Client: What is the starting design, and how does it sit on its target?
The target, a cupin type-2 domain-containing protein from Ornatilinea apprima, or possibly one domain of it: MPADDTAKYATGKVVIGGQDGAENFVFRYFCVQPGGNSTMPDQHVHDHGIYFLHGKGEVTLNGVVYPVQARDMVYIAPNDVHGIINTGDEPLGFICVIPAKERLQEYLKLTGKSA
The binder, an antibody Fv: VH: EVQLVQSGAEVKKPGASVKVSCKASGYTFIDYNIYWVRQAPGQGLEWIGEIITIRGDANFNEKFKSRATLTVDTSTSTAYLELSSLRSEDTAVYYCARRSSDSYWGQGTLVTVSS VL: DIQMTQSPSSLSASVGDRVTITCKASQNIYNFLAWFQQKPGKAPKGLIYSADNLESGVPSRFSGSGSGTDFTLTISSLQPEDFATYYCQQNRINPLTFGQGTKVEIK

The predicted pose of the binder on its target:
Amino acid sequence: MPADDTAKYATGKVVIGGQDGAENFVFRYFCVQPGGNSTMPDQHVHDHGIYFLHGKGEVTLNGVVYPVQARDMVYIAPNDVHGIINTGDEPLGFICVIPAKERLQEYLKLTGKSA
Amino acid sequence: EVQLVQSGAEVKKPGASVKVSCKASGYTFIDYNIYWVRQAPGQGLEWIGEIITIRGDANFNEKFKSRATLTVDTSTSTAYLELSSLRSEDTAVYYCARRSSDSYWGQGTLVTVSS
Amino acid sequence: DIQMTQSPSSLSASVGDRVTITCKASQNIYNFLAWFQQKPGKAPKGLIYSADNLESGVPSRFSGSGSGTDFTLTISSLQPEDFATYYCQQNRINPLTFGQGTKVEIK
């Protein structure tokens, strides 16, 4: 996936998703090179779970900074303002799990919220 | 077009409370958070806090945390700031702003606190 | 709290001049820096987000640069409508904080 306006030295790829027959979730792998970052500040209505595979960095979450490293997990709730930053000397890699688009739309309909 | 329209000017006595509204239009209200800033006459800008519109959770500048309340009504796409125990130093223009890459601000609400 | 210090506090310049305003953060804020313009009696208007990204509809004579603690707003060719006060804002760590402002006056 191409980097966003604010992302730096970051790449991403869908590793499990619709191409595999997954109907409820998507697993994306992101890799952020040293000195780089995800889109930040970022926010969106979908939540995501993050699992860090390698490297070390920081997650900024609603104005609070959390150090992260391999094997850490982070939950980012709907519209949490966030960013992920590589503070180390090695690539920072993580899996990001999000709902499939269809499931997010179903959730929003059930709660009476429109997207 | 994105617009944030605030309620009109208020004159209050010390010890009273004020509630300022901020009605959003031109976008899906819960997609973005709203923050509040004030500006005393001839002074700079001071952040009061931010509300996560989809969840209703708020984060505050510690200075205001005991006296400020942020709420939203998603059915009317309106955010509210309430400030209690007003003092003369609370005299300021109060702004709401959408937290986003392209920023949008309300027109401001003058709150005057005088005996 | 992160202090944001702007320089200069005010300046006077002619139409067509290149104007540079600096903003220094008391600690590392990466690219969590925005620039705003405020004209007398008006709400602030966003110019730059994430240190160097121009907001939609903002004239291309405005640009931002820097990262970490040192940031710059540049107006490449000052126009009469650029008379205003300019503020930087860090948005990395709560409370969000603004610089004290830089007043730009047009001769």

Consultant: All structures and outcomes here are computational estimates, and none has been measured. Binder residues carry H: for heavy or L: for light, numbered sequentially along each chain; unprefixed residues are the target's.

The heavy chain gathers around N79, which H:I30 and H:N33 hydrogen-bond and H:I52 and H:I54 lean against. H:R55 forms a salt bridge with D80. In the light chain, L:Y30, L:N31 and L:F32 surround M40, L:R92 pairs with E58, L:I93 rests on V65, and L:N94 bonds to the backbone of N62 and G63.

Client: For the first trial, imagine L:F32L + L:R92K. How would affinity compare?

Consultant: Predicted affinity is much higher, and this becomes the baseline. Leucine keeps the ring's contacts with M40 and P41 but loses T60. Lysine gives up the E58 salt bridge and lies against V65, while L:Y30 now hydrogen-bonds to E58. These contacts don't readily explain so large a gain, and neither substitution can be credited alone.

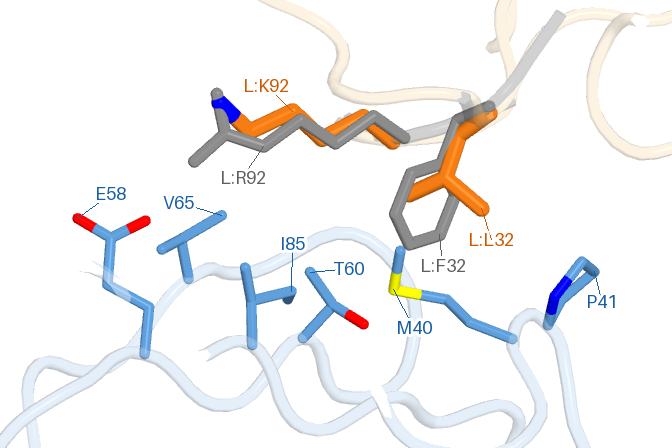
L:F32L + L:R92K near M40, P41, E58 and V65, with old side chains gray, new ones orange and target residues blue. Each close-up shows one of several predicted models, with close polar atoms joined by dashes; some don't hold up in repeat predictions, and the text doesn't count them.

Client: Would H:S101N + L:Y49V lose grip on the target?

Consultant: No, its predicted grip stays about the same, so the baseline stands. H:101 trades a faint contact with D4 for one with P41. The framework valine loses tyrosine's contact with T6, while L:D52 gains a salt bridge to K8, which may compensate.

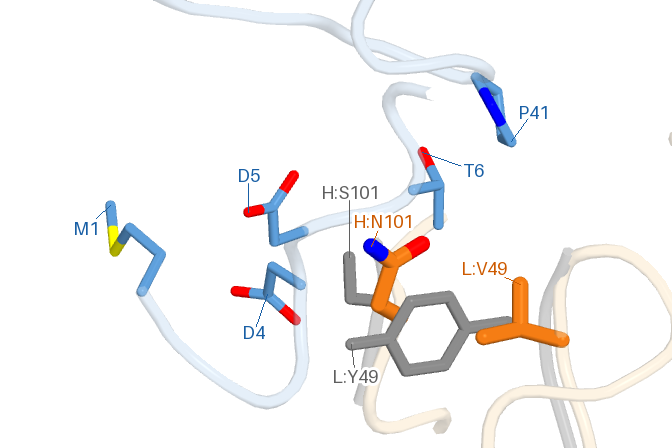
H:S101N + L:Y49V near D4, T6 and P41.

Client: Would H:R55Y + L:Y30F be a stronger or weaker candidate?

Consultant: Far weaker, by prediction, with no reliable placement on the target. H:R55 normally touches A77, bonds to the P78 backbone and pairs with D80, and tyrosine cannot supply that charge. Phenylalanine lacks the hydroxyl that links L:Y30 to E58. Either loss could contribute.

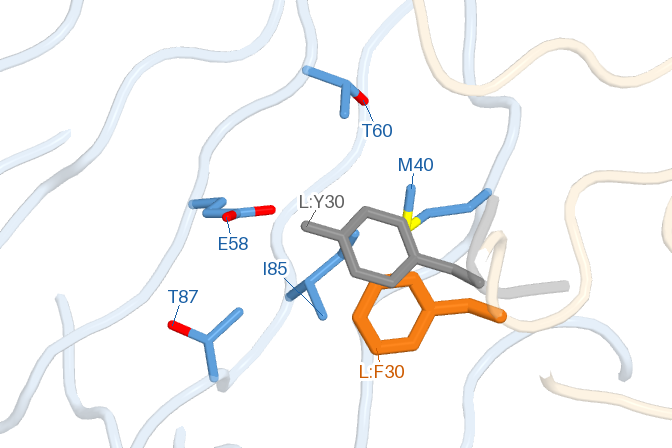
L:Y30F near M40, E58 and I85.

Client: How would affinity compare with H:I30V + H:I54N?

Consultant: It is predicted to be much lower, and the binding arrangement becomes uncertain. Both isoleucines touch K113 in the baseline, and H:I54 also covers V45, P78 and N79. Shortening one and making the other polar plausibly removes too much nonpolar surface.

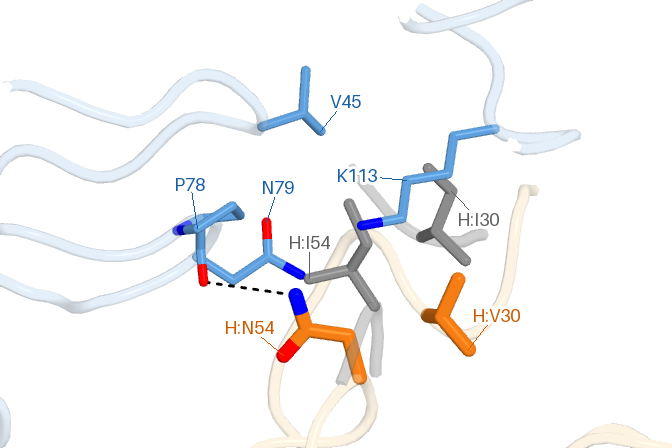
H:I30V + H:I54N near V45, P78, N79 and K113.

Client: Would L:I93S + L:N94Q loosen the grip?

Consultant: Yes, the predicted grip loosens greatly. Serine abandons V65 and only grazes G63. Glutamine still bonds to the N62 backbone but loses asparagine's backbone pairing and packing with G63. Some heavy-chain contacts with Q43, N79 and A77 also go, despite new bonds from H:N33 to Q43 and L:D52 to K8. This CDR-L3 pair may help position the whole Fv.

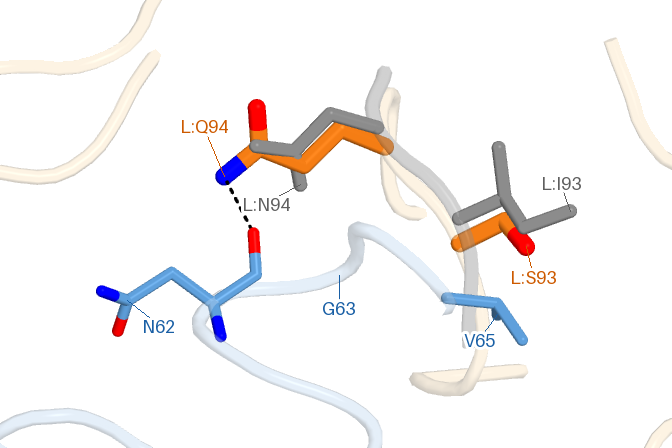
L:I93S + L:N94Q near N62, G63 and V65.

Client: Is L:Y30I + L:L32K stronger or weaker?

Consultant: It is predicted to be far weaker, with no dependable bound model. Isoleucine removes the ring lying on M40 and I85, along with its bond to E58. Lysine puts a charge where leucine meets the nonpolar M40 and P41, probably a poor match.

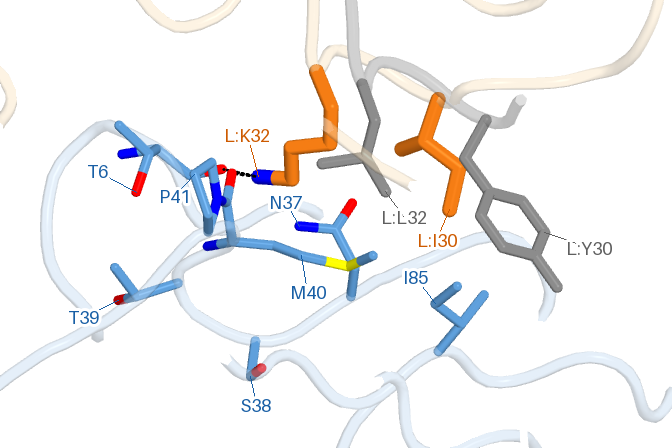
L:Y30I + L:L32K near M40, P41 and I85.

Client: Imagine H:I30T + L:L32F. What happens to affinity?

Consultant: Predicted affinity is lower. Threonine keeps the backbone bond to N79 but loses K113, and phenylalanine touches M40 and P41 just as leucine does. L:K92 now reaches E58 and T60, but H:D31 lets go of Q43, H:I54 of V45, and L:Y30 of E58. The cost may lie in these scattered losses.

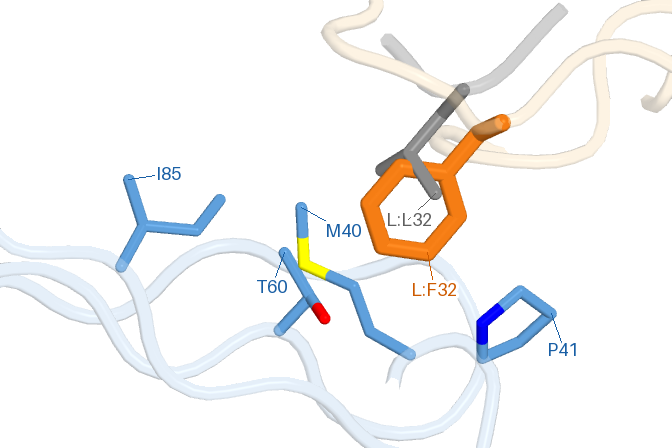
L:L32F near M40, P41 and T60.

Client: Would L:L32M + L:N94L lose grip?

Consultant: Yes, severely in the prediction, which finds no convincing way to dock it. Methionine is still nonpolar, like the M40 and P41 it would face. Leucine, however, cannot make asparagine's side-chain bond to the N62 backbone, so I suspect L:94 more, though the pair isn't separated.

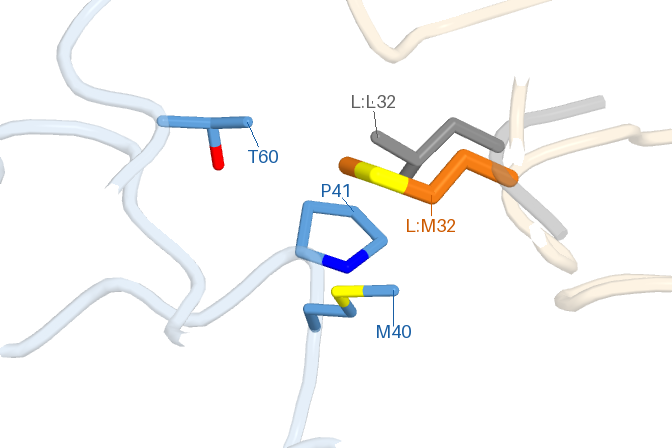
L:L32M near M40, P41 and T60.

Client: Would H:D31E + H:I54Q be stronger or weaker?

Consultant: Neither; it is predicted to be equivalent, and the baseline stays. Glutamate retains the backbone bond to Q43 and the V45 contact, but not the bond to N79. Glutamine loses P78 and K113, yet still lies against V45 and hydrogen-bonds to both its backbone and N79. A polar residue evidently can fit at H:54, perhaps if long enough to make those bonds.

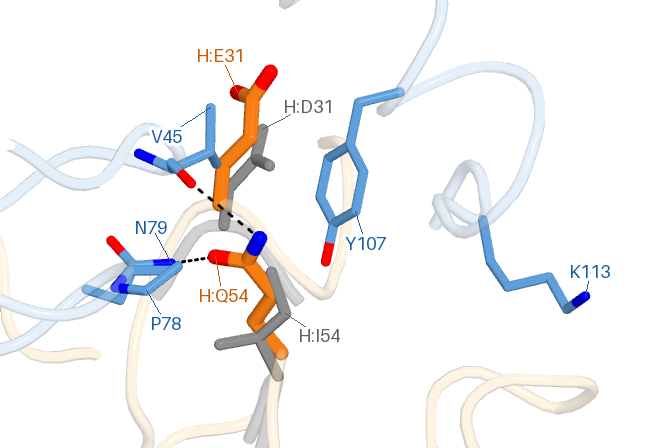
H:D31E + H:I54Q near V45, P78 and N79.

Client: How does affinity compare for H:D31N + H:Y32I?

Consultant: It is predicted to be roughly unchanged, so neither is kept. Asparagine stays against V45 but drops the backbone bonds to Q43 and N79, while neighboring H:N33 gains bonds to both. H:32 only skims those residues as either tyrosine or isoleucine. The loop seems able to redistribute its hydrogen bonds.

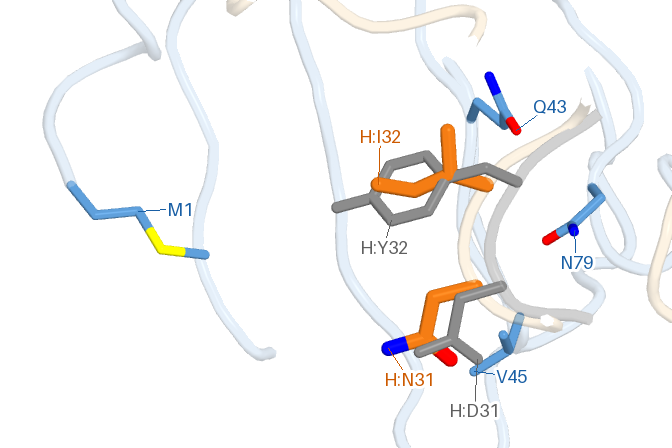
H:D31N + H:Y32I near Q43, V45 and N79.

Client: Would the grip loosen with L:Y49L + L:S50G?

Consultant: Yes, the predicted grip loosens. Both positions lose T6, and glycine has no hydroxyl to bond to the M40 backbone. The bridge from L:D52 to K8 reappears. Since L:Y49V is tolerated in its own pairing, losing the serine is the likelier cause.

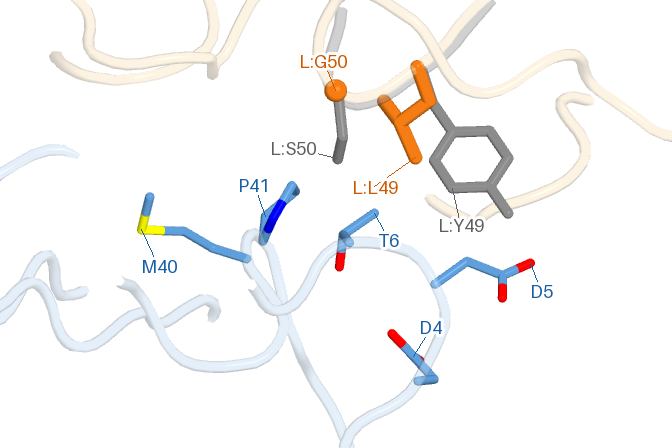
L:Y49L + L:S50G near T6, M40 and P41.

Client: Is H:I30N + H:R99E a stronger or weaker candidate?

Consultant: Weaker, the prediction suggests. Asparagine preserves the backbone bond to N79 but loses K113. In CDR-H3, arginine's long chain rests on V81, which the shorter, oppositely charged glutamate hardly reaches. Both changes thin the packing.

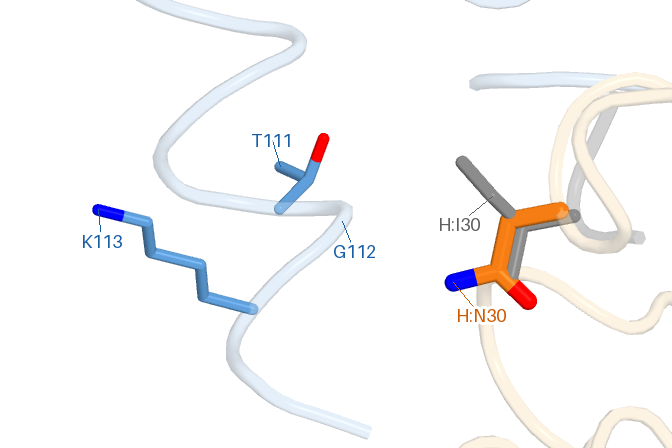
H:I30N near T111, G112 and K113.

Client: Imagine L:Y30F + L:N31S. How would affinity compare?

Consultant: Predicted affinity is lower. Phenylalanine keeps I85 and picks up T87, but loses M40 and the bond to E58, which L:K92 takes as a partner. Serine swaps faint contacts with T6 and M40 for one with K8, and H:D31 loses Q43. Drifting off M40 may be the cost.

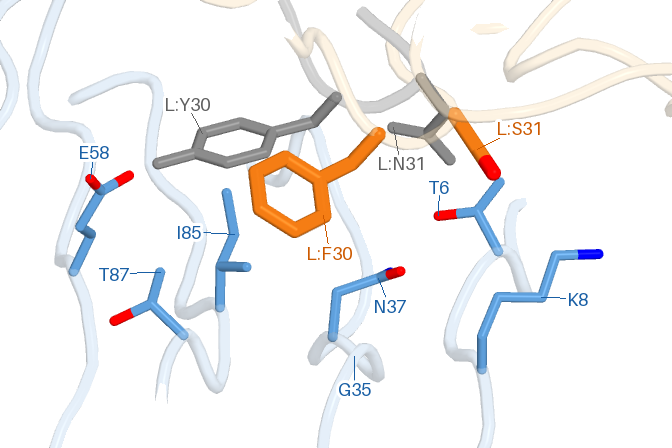
L:Y30F + L:N31S near T6, K8, E58, I85 and T87.

Client: Would H:I30T + L:K92R lose grip?

Consultant: Yes, it is predicted to hold less tightly. Arginine leaves V65 and restores the E58 salt bridge. Threonine again keeps N79 and loses K113, and H:D31 again loses Q43. Both trials containing H:I30T fall short, which points toward that substitution without isolating it.

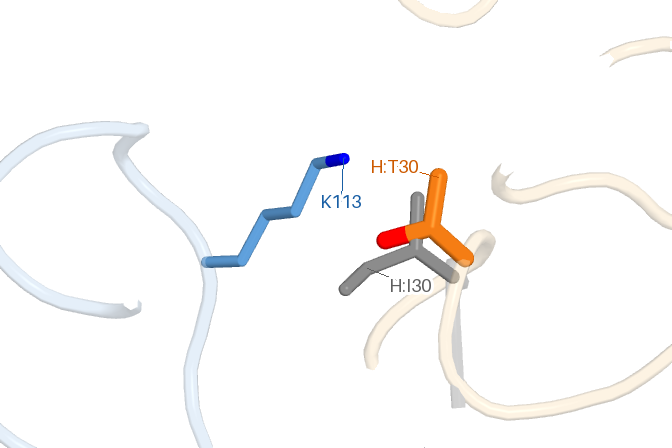
H:I30T beside K113.

Client: Would H:E50D + L:K92D be stronger or weaker?

Consultant: Far weaker in the prediction, with no trustworthy bound position. H:E50 has only a glancing contact with V81, although shortening it could disturb the Fv itself. Aspartate at L:92 replaces the chain lying on V65 with a negative charge near E58, so repulsion is a reasonable guess.

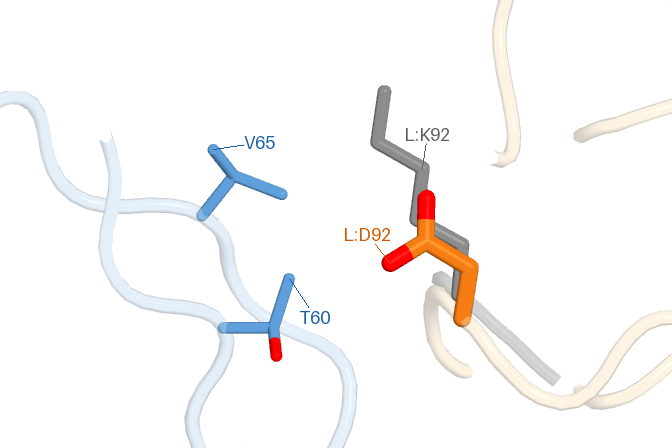
L:K92D near T60 and V65, with the variant overlaid on the baseline's pose.

Client: How would affinity compare with L:L32W + L:K92R?

Consultant: Predicted affinity is higher, and this becomes the baseline. Tryptophan keeps M40 and P41 and extends to T60, V81 and H82, apparently filling space that leucine leaves open. Arginine trades V65 for the E58 salt bridge and a hydrogen bond to T60. L:N31 takes over bonding to the M40 backbone from L:S50, and L:Y30 releases E58.

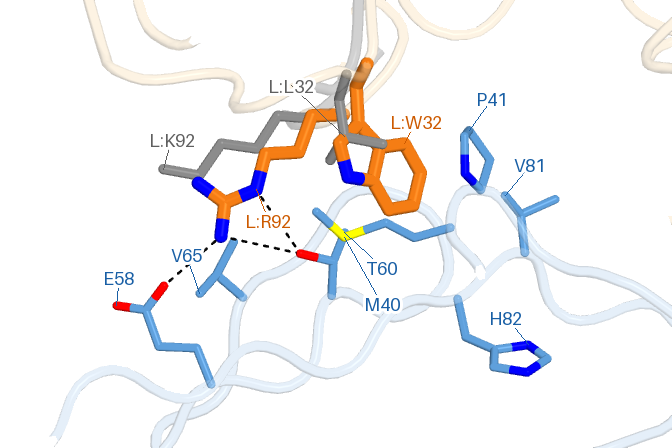
L:L32W + L:K92R near M40, P41, E58, T60, V81 and H82.

Client: Which design is best overall?

Consultant: That last one, with this sequence: VH: EVQLVQSGAEVKKPGASVKVSCKASGYTFIDYNIYWVRQAPGQGLEWIGEIITIRGDANFNEKFKSRATLTVDTSTSTAYLELSSLRSEDTAVYYCARRSSDSYWGQGTLVTVSS VL: DIQMTQSPSSLSASVGDRVTITCKASQNIYNWLAWFQQKPGKAPKGLIYSADNLESGVPSRFSGSGSGTDFTLTISSLQPEDFATYYCQQNRINPLTFGQGTKVEIK

Its interface is confidently modelled, and it is predicted to bind far better than the start. Because L:92 is back to arginine, the only net substitution is L:F32W, so that comparison does isolate the tryptophan.

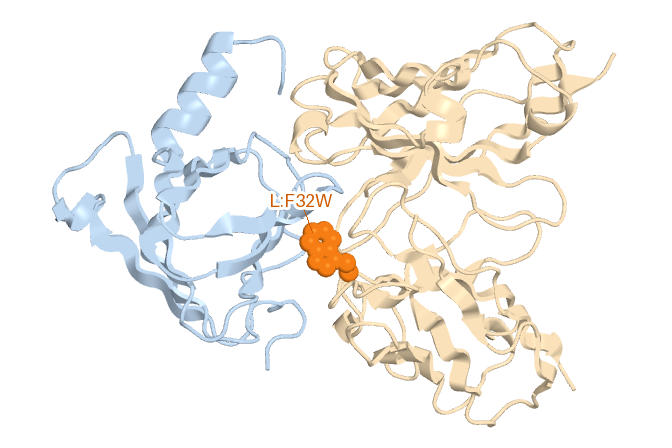
The whole final complex, with the target pale blue, the binder pale orange and the side chain that differs from the start as orange spheres.

Client: So what does this target want from a binder?

Consultant: Most clearly, the predictions favor a large aromatic at L:32, spanning M40, P41, T60, V81 and H82. Around it they favor tyrosine at L:30 against M40 and I85, a long positive side chain at L:92 near E58, isoleucine at L:93 on V65, and asparagine at L:94 for the N62 and G63 backbone. On the heavy chain, they favor isoleucine at H:30 by N79, isoleucine or glutamine at H:54 against V45, and arginines at H:55 for D80 and H:99 for V81. H:31, H:32 and H:101 appear more forgiving.

They disfavor a charge at L:32, an acid at L:92, glycine at L:50, smaller residues at H:30, and replacing L:Y30 or L:N94. Those warnings all come from paired substitutions, so the blame on any single position remains an inference.